The target is a rhodanese-like domain-containing protein from the Terrabacteria group: MNRLDYFKARLEANMSPMEYRKAKKEHPENYVLVDVRVGPVTVRKEVLEGATVIPLNELQDRMSELPKEKTIVLYCWDTWCTLASKAAVLLLENGFDAKELYGGLAAWKTLDFPTLGLSEEASSSNGDSGVDCEC

The starting binder is an antibody Fv: VH: QVQLVQSGAEVKKPGASVKVSCKAFGYNFLDHAIHWVRQAPGQGLEWVGWINPSRDKTNYAQKFQGRVTMTRDTSISTAYMELSRLRSDDTAVYYCARDLFDPKDENIWGQGTMVTVSS VL: DIQMTQSPSSVSASVGDRVTIACRASESINKFLNWYQQRPGKAPQLLIYAASKLESGVPSRFSGSGSGTDFTLTINSLQPEDFATYYCQQYLRNGATFGGGTKLEIK

Backbone model:
């Protein structure tokens, strides 16, 4: 893959937070936002408004909970976190339409978009106290 | 009340086309996929395809590629399936159904439309 | 194409019996499997989604299990209204494939 092909593919594989919010506002039932971050609730702390929480280590077993007719938009901490890209590969290999939310939680917060507190019940992950760097 | 209401029975000759309608009630038509499934008399279920009415995006089973067209009219919340070059083995009840591939959404079926193809 | 094989093609049983219906996929479909009930002259109705999850309003005597290639629908303590045809359906990719159906008849 040359650089031109890479950047074309990157544009196809991603939605910016602004693009996602516009698309979600216009067609609210066409998108499912998924938080794939791993680690303890005390580290993750918050979730993007409207996100379904499925940590990457649970996705193989839980992807059947996601709709095939909709675009799955995946996010992690920031551009340095590869978990959302890994999740996208898994979902695309299993017949989903999947994209990454570019810039993840960090970009969302920089744009001052709403988040919600993450509760123990909303997360099925039982992670460690440290920051997840499994990128 | 959420429901899908289909057009009435059709009798067609071989080589003709048929267009079956499916009108949505009680929900936002643009928010949910519509699938078409058929069942020949005394036979099992066969998936024909689906349409995303908000994006006019379709996906057809390989068997029907080139003979089926799925469309919609968003102003009257109605999906359509048109099957061309009809054969006697296209005789079946044709169902529309909402969200067959979405585990969290309510799965709703129309009442079915009998299409009979006979010479 | 992913082929879905149901067995048996028919089963005779009495009210109160436990019945098990099998469905096998030609390749792994993870948990992308639905079960439908169809009464004569009626549209199909979803019973089980994602291999094991009960659809809202479905009695708890229905259960689904399996992952990968082998799946089972179980009906505990059959009721008169359960005599119908049952279909499995994969939805892993490129549309759907239904099994051939299992007709459950009163003995």
């Amino acid at each position: 893959m040359n650089r031109l092909d890479y950047f074309k593919a990157r544009l196809e594989a991603n939605m910016s937070p602004m693009e996602y919010r516009k698309a979600k506002k216009e067609h609210p039932e066409n998108y499912v936002l998924v938080d794939v971050r791993v680690g303890p609730v005390t580290v993750r702390k918050e979730v993007l408004e409207g996100a379904t929480v499925i940590p990457l280590n649970e996705l193989q077993d839980r992807m059947s909970e996601l709709p095939k007719e909709k675009t799955i938009v995946l996010y992690c901490w920031d551009t340095w976190c590869t978990l959302a890209s890994k999740a996208a590969v898994l979902l695309l290999e299993n017949g989903f339409d999947a994209k990454e939310l570019y810039g993840g939680l960090a970009a969302w917060k920089t744009l001052d978009f709403p988040t919600l507190g993450l509760s123990e019940e909303a997360s099925s992950s039982n992670g460690d106290s440290g920051v997840d760097c499994e990128c | 009340q959420v429901q899908l209401v289909q057009s009435g029975a059709e009798v067609k000759k071989p080589g003709a086309s048929v267009k079956v309608s499916c009108k949505a009630f009680g929900y936002n038509f643009l928010d949910h996929a519509i699938h078409w499934v058929r069942q020949a008399p005394g036979q099992g279920l066969e998936w024909v395809g689906w349409i995303n009415p908000s994006r006019d995006k379709t996906n057809y089973a390989q068997k029907f590629q080139g003979r089926v067209t799925m469309t919609r009219d968003t102003s009257i919340s109605t999906a359509y399936m048109e099957l061309s070059r009809l054969r006697s083995d296209d005789t079946a009840v044709y169902y529309c159904a909402r969200d067959l591939f979405d585990p969290k959404d309510e799965n709703i079926w129309g009442q079915g439309t009998m299409v009979t193809v006979s010479s | 194409d992913i082929q879905m094989t149901q067995s048996p093609s028919s089963v005779s049983a009495s009210v109160g019996d436990r019945v098990t219906i099998a469905c096998r996929a030609s390749e792994s479909i993870n948990k992308f499997l639905n079960w439908y009930q169809q009464r004569p002259g009626k549209a199909p109705q979803l019973l089980i989604y994602a291999a094991s999850k009960l659809e809202s309003g479905v009695p708890s005597r229905f259960s689904g299990s399996g992952s990968g290639t082998d799946f089972t629908l179980t009906i505990n303590s059959l009721q008169p209204e359960d005599f119908a045809t049952y279909y499995c359906q994969q939805y892993l990719r490129n549309g759907a494939t239904f099994g051939g159906g299992t007709k459950l008849e009163i003995k």

The site centers on the target loop L66 to K70, flanked on one side by H27 to Y31 and on the other by a largely helical patch that includes M63, S64, N94 and F96. Binder residues carry the prefix H: (heavy chain) or L: (light chain), and target residues have none. Numbering runs sequentially along each chain, not by an antibody scheme.

All structures and binding outcomes here are computational estimates, and none has been measured. Each step makes substitutions in the parent sequence, the best design so far, and is compared with it. A variant is carried forward only if it improves on that parent.

Step 1 makes the substitution L:F32R in CDR-L1, where the phenylalanine rests against M63, S64, K68 and F96. The change is predicted to be severely damaging. The variant cannot be placed reliably on the target, so its contacts are unknown, but a positive charge is probably ill suited to a partly hydrophobic patch beside K68.

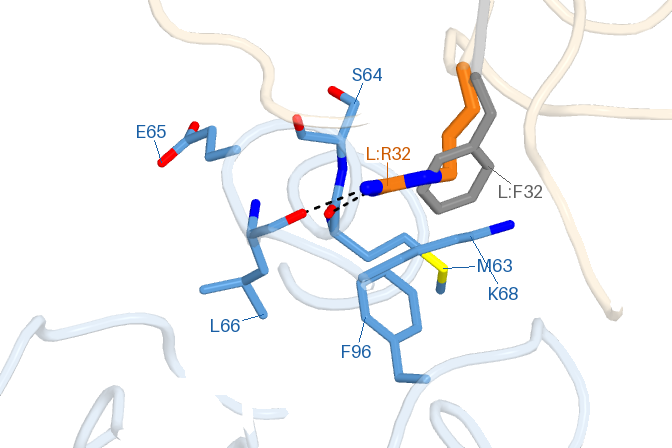
L:F32R near M63, S64, K68 and F96, with the old side chain in gray, the new one in orange and target residues in blue. Here and below, any dashes link polar atoms that lie close in one sampled model; a bond that most other predictions lack is treated as absent in the text.

Step 2 combines H:D31S in CDR-H1 with H:F101H in CDR-H3. The aspartate lies against E29, while the phenylalanine packs against K68 and E69 and hydrogen-bonds to both through its backbone. The pair scores below the parent sequence. No dependable binding mode emerges, and either the lost charge or the more polar ring could be responsible.

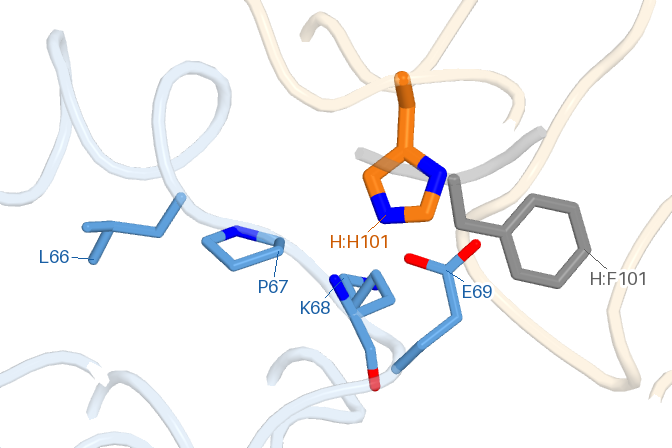
H:F101H overlaid on the parent's pose, beside P67, K68 and E69.

In step 3, L:N30F replaces a CDR-L1 asparagine bonded to the backbone of Q60, and L:Y91F replaces a CDR-L3 tyrosine whose backbone bonds to K68. The variant comes out far behind in the prediction, with an uncertain pose. Both substitutions remove side-chain hydrogen-bonding groups, which may matter here, but their effects cannot be separated.

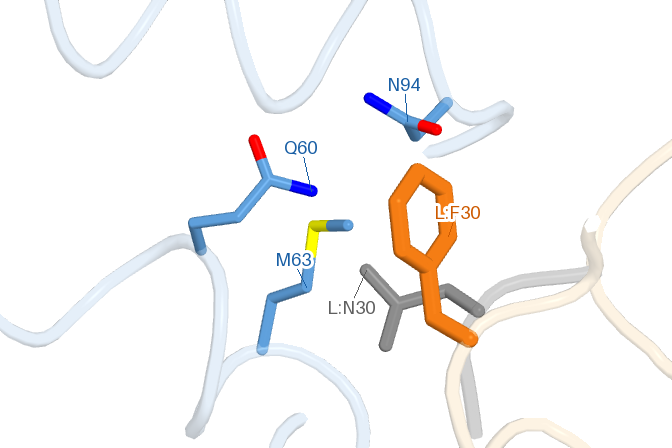
L:N30F with Q60, M63 and N94.

Step 4 alters adjacent CDR-H3 residues with H:L100N and H:F101H. Both original residues offer backbone hydrogen bonds to E69, and the phenylalanine also covers K68. This combination is computed to be highly unfavorable. Its contacts are unresolved, though polar side chains might unsettle the loop shape that presents this backbone to E69.

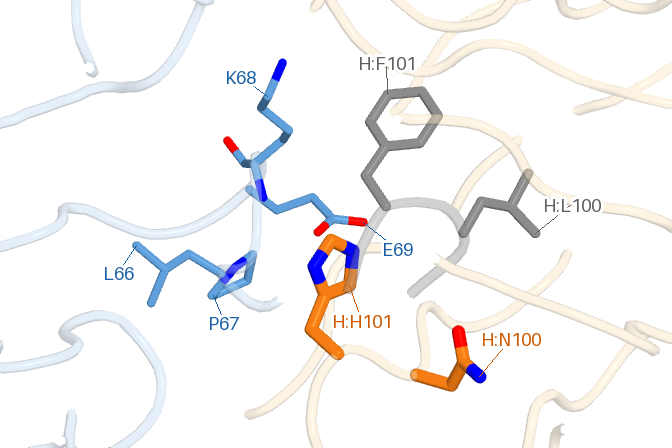
H:L100N and H:F101H superimposed on the parent's pose, near L66 to E69.

Step 5 pairs H:F101Y with L:F32D, changing the phenylalanines that meet K68 from the heavy and light chains. The substitutions are expected to reduce affinity sharply, and modelling yields no trustworthy complex. Aspartate would put a charge near M63 and F96, and the tyrosine hydroxyl may lack room, but neither is tested alone.

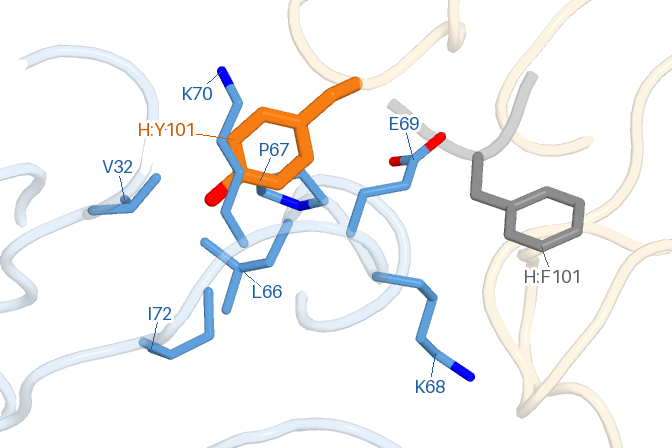
H:F101Y laid over the parent's pose, with V32, L66 to K70 and I72.

Step 6 tests L:F32H, exchanging the ring that lies on M63, S64, K68 and F96 for an imidazole. It scores far below the parent sequence and has no well-defined pose. Together with the arginine result, this suggests that the patch favors a large nonpolar surface, and that aromatic character alone is insufficient.

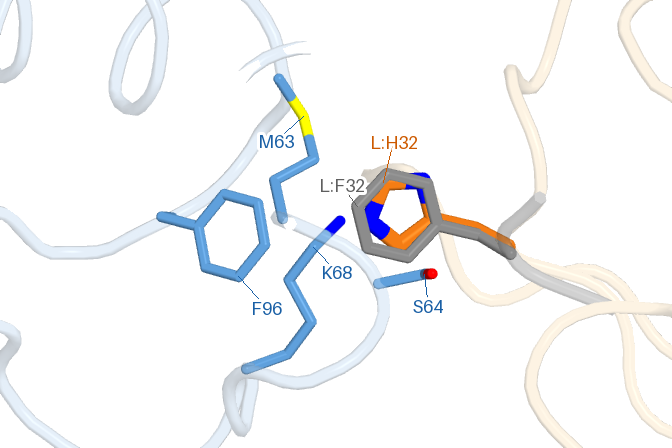
L:F32H among M63, S64, K68 and F96.

In step 7, H:F101K puts a lysine where the ring packs against K68 and E69. The prediction leaves this variant far behind, with no reliable geometry. Although lysine could in principle pair with E69, it would also approach K68, and its flexible chain probably cannot replace a flat packing surface.

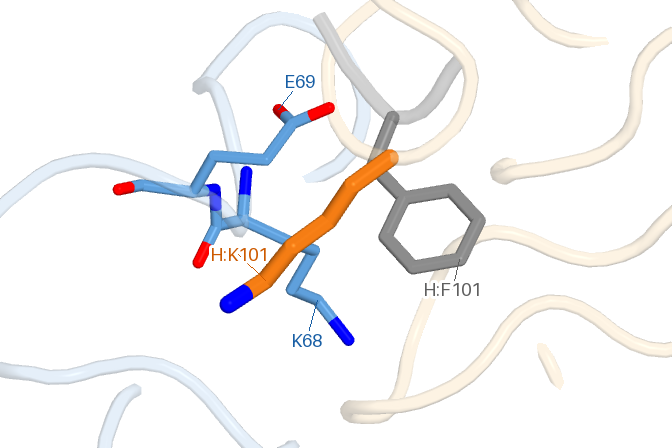
H:F101K overlaid on the parent's pose, next to K68 and E69.

Step 8 introduces H:S54K in CDR-H2 and L:L92Y in CDR-L3. The serine hydrogen-bonds to target N30, while the leucine touches N94 and bonds to K68 through its backbone. The pair is expected to enhance affinity, and the variant becomes the parent sequence.

H:K54 now lies against H27 and hydrogen-bonds to Y31, and L:Y92 keeps the backbone bond while adding a hydrogen bond to N94. Nearby, H:D31 gains packing and a hydrogen bond with H27, and H:H32 bonds to E29, although the backbone bonds from H:D102 to E69 and L:Y91 to K68 disappear. Longer side chains with polar tips plausibly reach more of the site's rim, but the credit belongs to the pair.

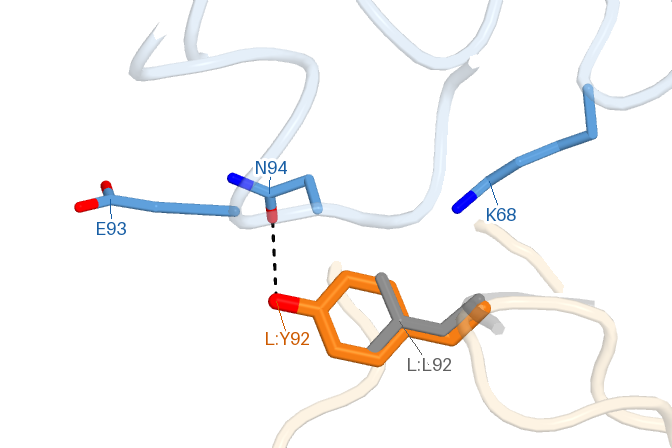
L:L92Y with K68, E93 and N94.

Step 9 couples H:D99K in CDR-H3 with the reversion L:Y92L. The aspartate sits close to the like-charged E69, and the tyrosine bonds to N94 and K68. The result is computed to be strongly unfavorable, and no convincing complex forms in the model. Leucine was compatible with the starting interface, so suspicion falls on the charge reversal, perhaps because E69 lies between lysines, but this step does not isolate it.

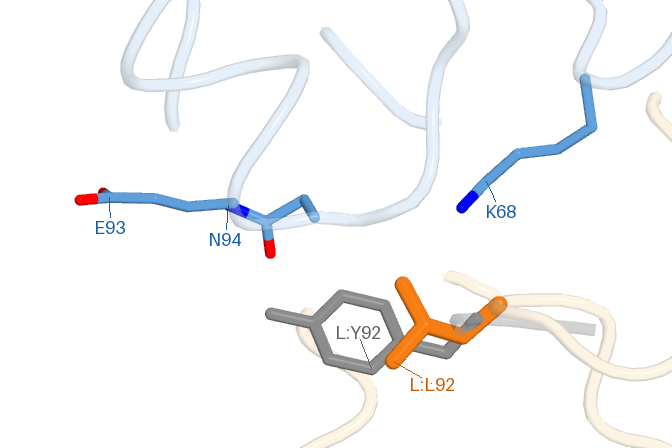
L:Y92L beside K68, E93 and N94.

Step 10 makes H:D31N alone. In this parent the aspartate packs against H27 and E29, hydrogen-bonds to H27, and bonds to N30 through its backbone. The substitution is predicted to be very damaging, leaving the pose in doubt. Because asparagine is almost the same size, the carboxylate's charge or its pattern of hydrogen-bond acceptors is the likely requirement.

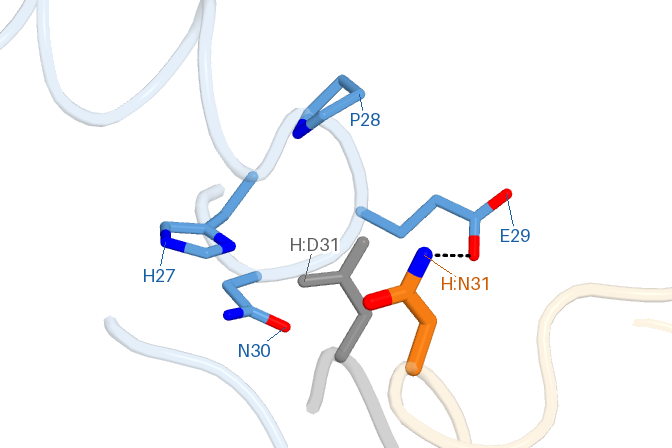
H:D31N facing H27, P28, E29 and N30.

Step 11 brings together H:D105T in CDR-H3 and L:R93G in CDR-L3. The aspartate forms a salt bridge with K70 but also lies near E29, and the arginine only grazes K68. The variant comes out ahead in the prediction, and both substitutions are kept.

H:T105 hydrogen-bonds to K70, the backbone of L:G93 bonds to K68, and H:D102 recovers its backbone bond to E69. Each substitution removes a charge near a like charge on the target, so reduced repulsion is a reasonable explanation, though their separate contributions are unknown.

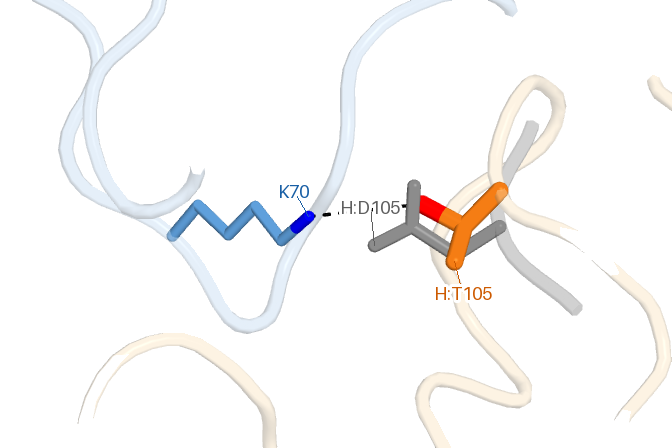
H:D105T next to K70.

Step 12 applies H:D31S and L:Y92H. The aspartate packs along H27, E29 and N30, bonding to H27 and the E29 backbone, while the tyrosine bonds to K68 and N94. This design scores far below its parent. The histidine preserves the tyrosine's hydrogen bonds, but the serine retains only packing against E29. The links from H:K54 to Y31 and from H:D99 and H:T105 to K70 also vanish, although H:K54 gains packing against H27. These changes point toward the serine without proving it responsible.

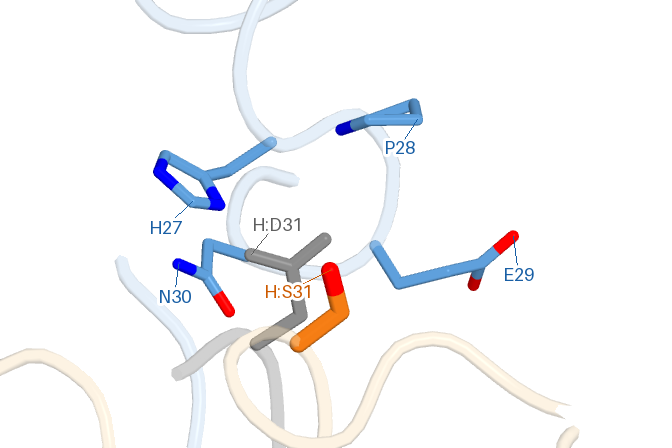
H:D31S alongside H27 to N30.

Step 13 examines H:F101H by itself, at the position that packs against K68 and E69. A large reduction in affinity is expected, and the variant has no credible placement. With no accompanying substitution to blame, the result suggests that the smaller, more polar ring is a poor partner for the aliphatic portions of these charged residues.

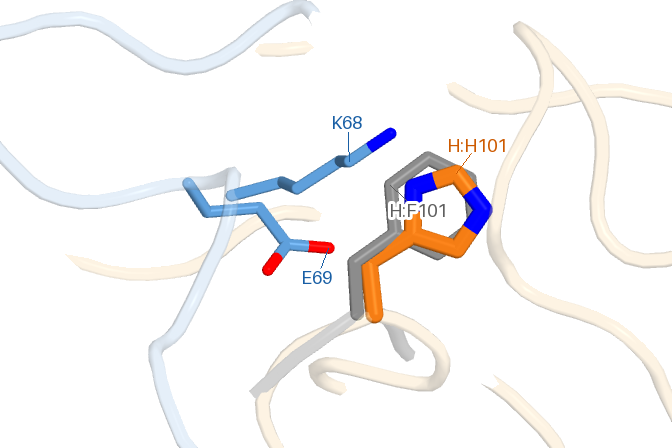
H:F101H with K68 and E69.

In step 14, H:F101V and L:F32S put small side chains in place of the rings lying on K68 and E69 and on the M63 patch. The combination is predicted to be severely damaging. Its contacts cannot be read with confidence, but lost packing surface would be consistent with the single substitutions at both positions.

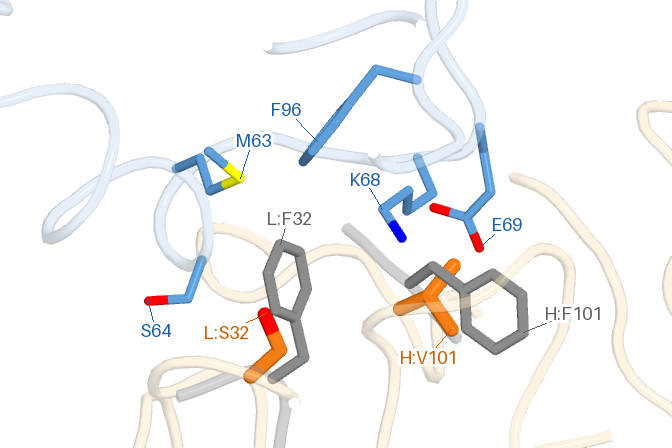
H:F101V and L:F32S near M63, S64, K68, E69 and F96.

Step 15 makes H:D102A in CDR-H3. The aspartate packs against P67 and K70, forms a salt bridge with K70, and bonds to E69 through its backbone. The substitution is predicted to be advantageous and enters the parent sequence.

Alanine only brushes P67, and the hydrogen bonds from H:T105 to K70 and L:Y92 to N94 are lost, while L:A50 and L:K53 in CDR-L2 gain packing against E65. The contacts do not readily explain the gain. Possibly the carboxylate costs more in desolvation and repulsion from E69 than its salt bridge returns.

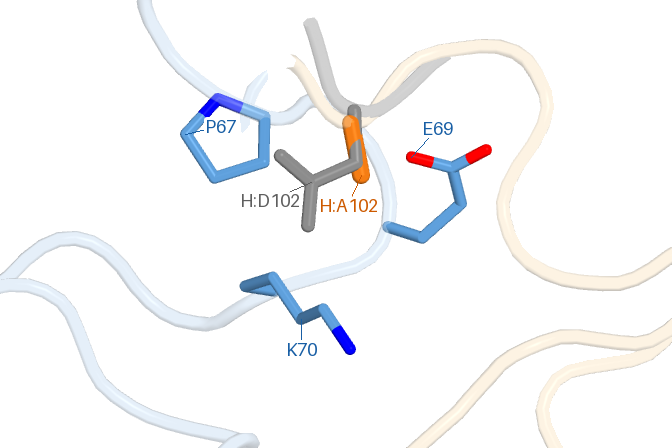
H:D102A beside P67, E69 and K70.

Step 16 tries H:D31H, replacing the aspartate that packs along H27, E29 and N30 and bonds to H27 and the E29 backbone. The change is computed to be very unfavorable. Histidine still bonds to H27 and adds packing against P28, and L:Y92 regains its bond to N94, but the N30 contact and the bond to the E29 backbone are gone. H:N28, H:L30 and H:H32 also lose their respective contacts with E26, H27 and K70, suggesting that the bulkier ring displaces CDR-H1.

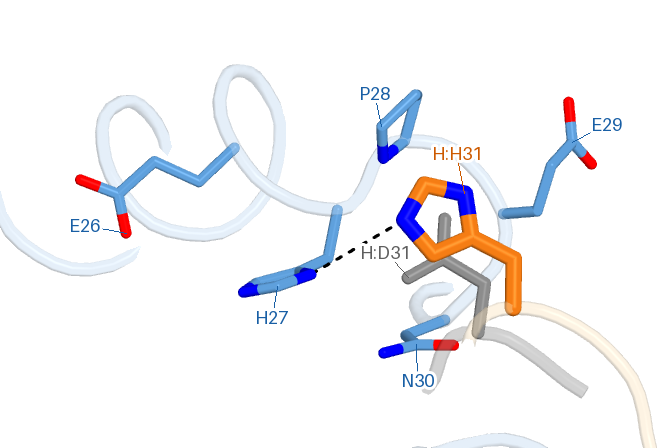
H:D31H with the target segment E26 to N30.

The best design is the product of step 15, which carries H:S54K, H:D102A, H:D105T, L:L92Y and L:R93G. It has a confidently modelled interface and comes out far ahead of the starting binder in the prediction.

Its sequence is: VH: QVQLVQSGAEVKKPGASVKVSCKAFGYNFLDHAIHWVRQAPGQGLEWVGWINPKRDKTNYAQKFQGRVTMTRDTSISTAYMELSRLRSDDTAVYYCARDLFAPKTENIWGQGTMVTVSS VL: DIQMTQSPSSVSASVGDRVTIACRASESINKFLNWYQQRPGKAPQLLIYAASKLESGVPSRFSGSGSGTDFTLTINSLQPEDFATYYCQQYYGNGATFGGGTKLEIK

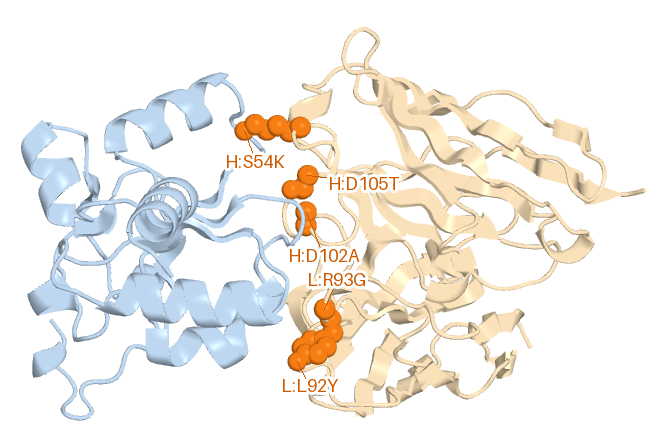
The whole final complex, with the target in pale blue, the binder in pale orange and side chains that differ from the start as orange spheres.

The predictions favor a binder that holds K68 and E69 with nonpolar rings and hydrogen bonds. Phenylalanine is preferred at H:101, against K68 and E69, and at L:32, against M63, S64, K68 and F96. Around these rings, H:H35 and the backbones of H:L100 and H:F101 bond to E69, while the backbones of L:Y91 and L:G93 bond to K68. The H27 to N30 loop favors aspartate at H:31, where even asparagine scores far lower.

At the rim, the predictions favor long side chains with polar tips, tested together as H:K54 and L:Y92. They also favor small neutral residues in place of certain charges: alanine at H:102, and threonine at H:105 together with glycine at L:93. A modelled salt bridge is therefore not always worth keeping on this mixed-charge surface. The changes they advise against are charged, more polar or smaller replacements for either phenylalanine and loss of the H:31 carboxylate. On the weaker evidence of paired substitutions, they also disfavor lysine at H:99, asparagine at H:100, and removal of the polar groups of L:N30 and L:Y91.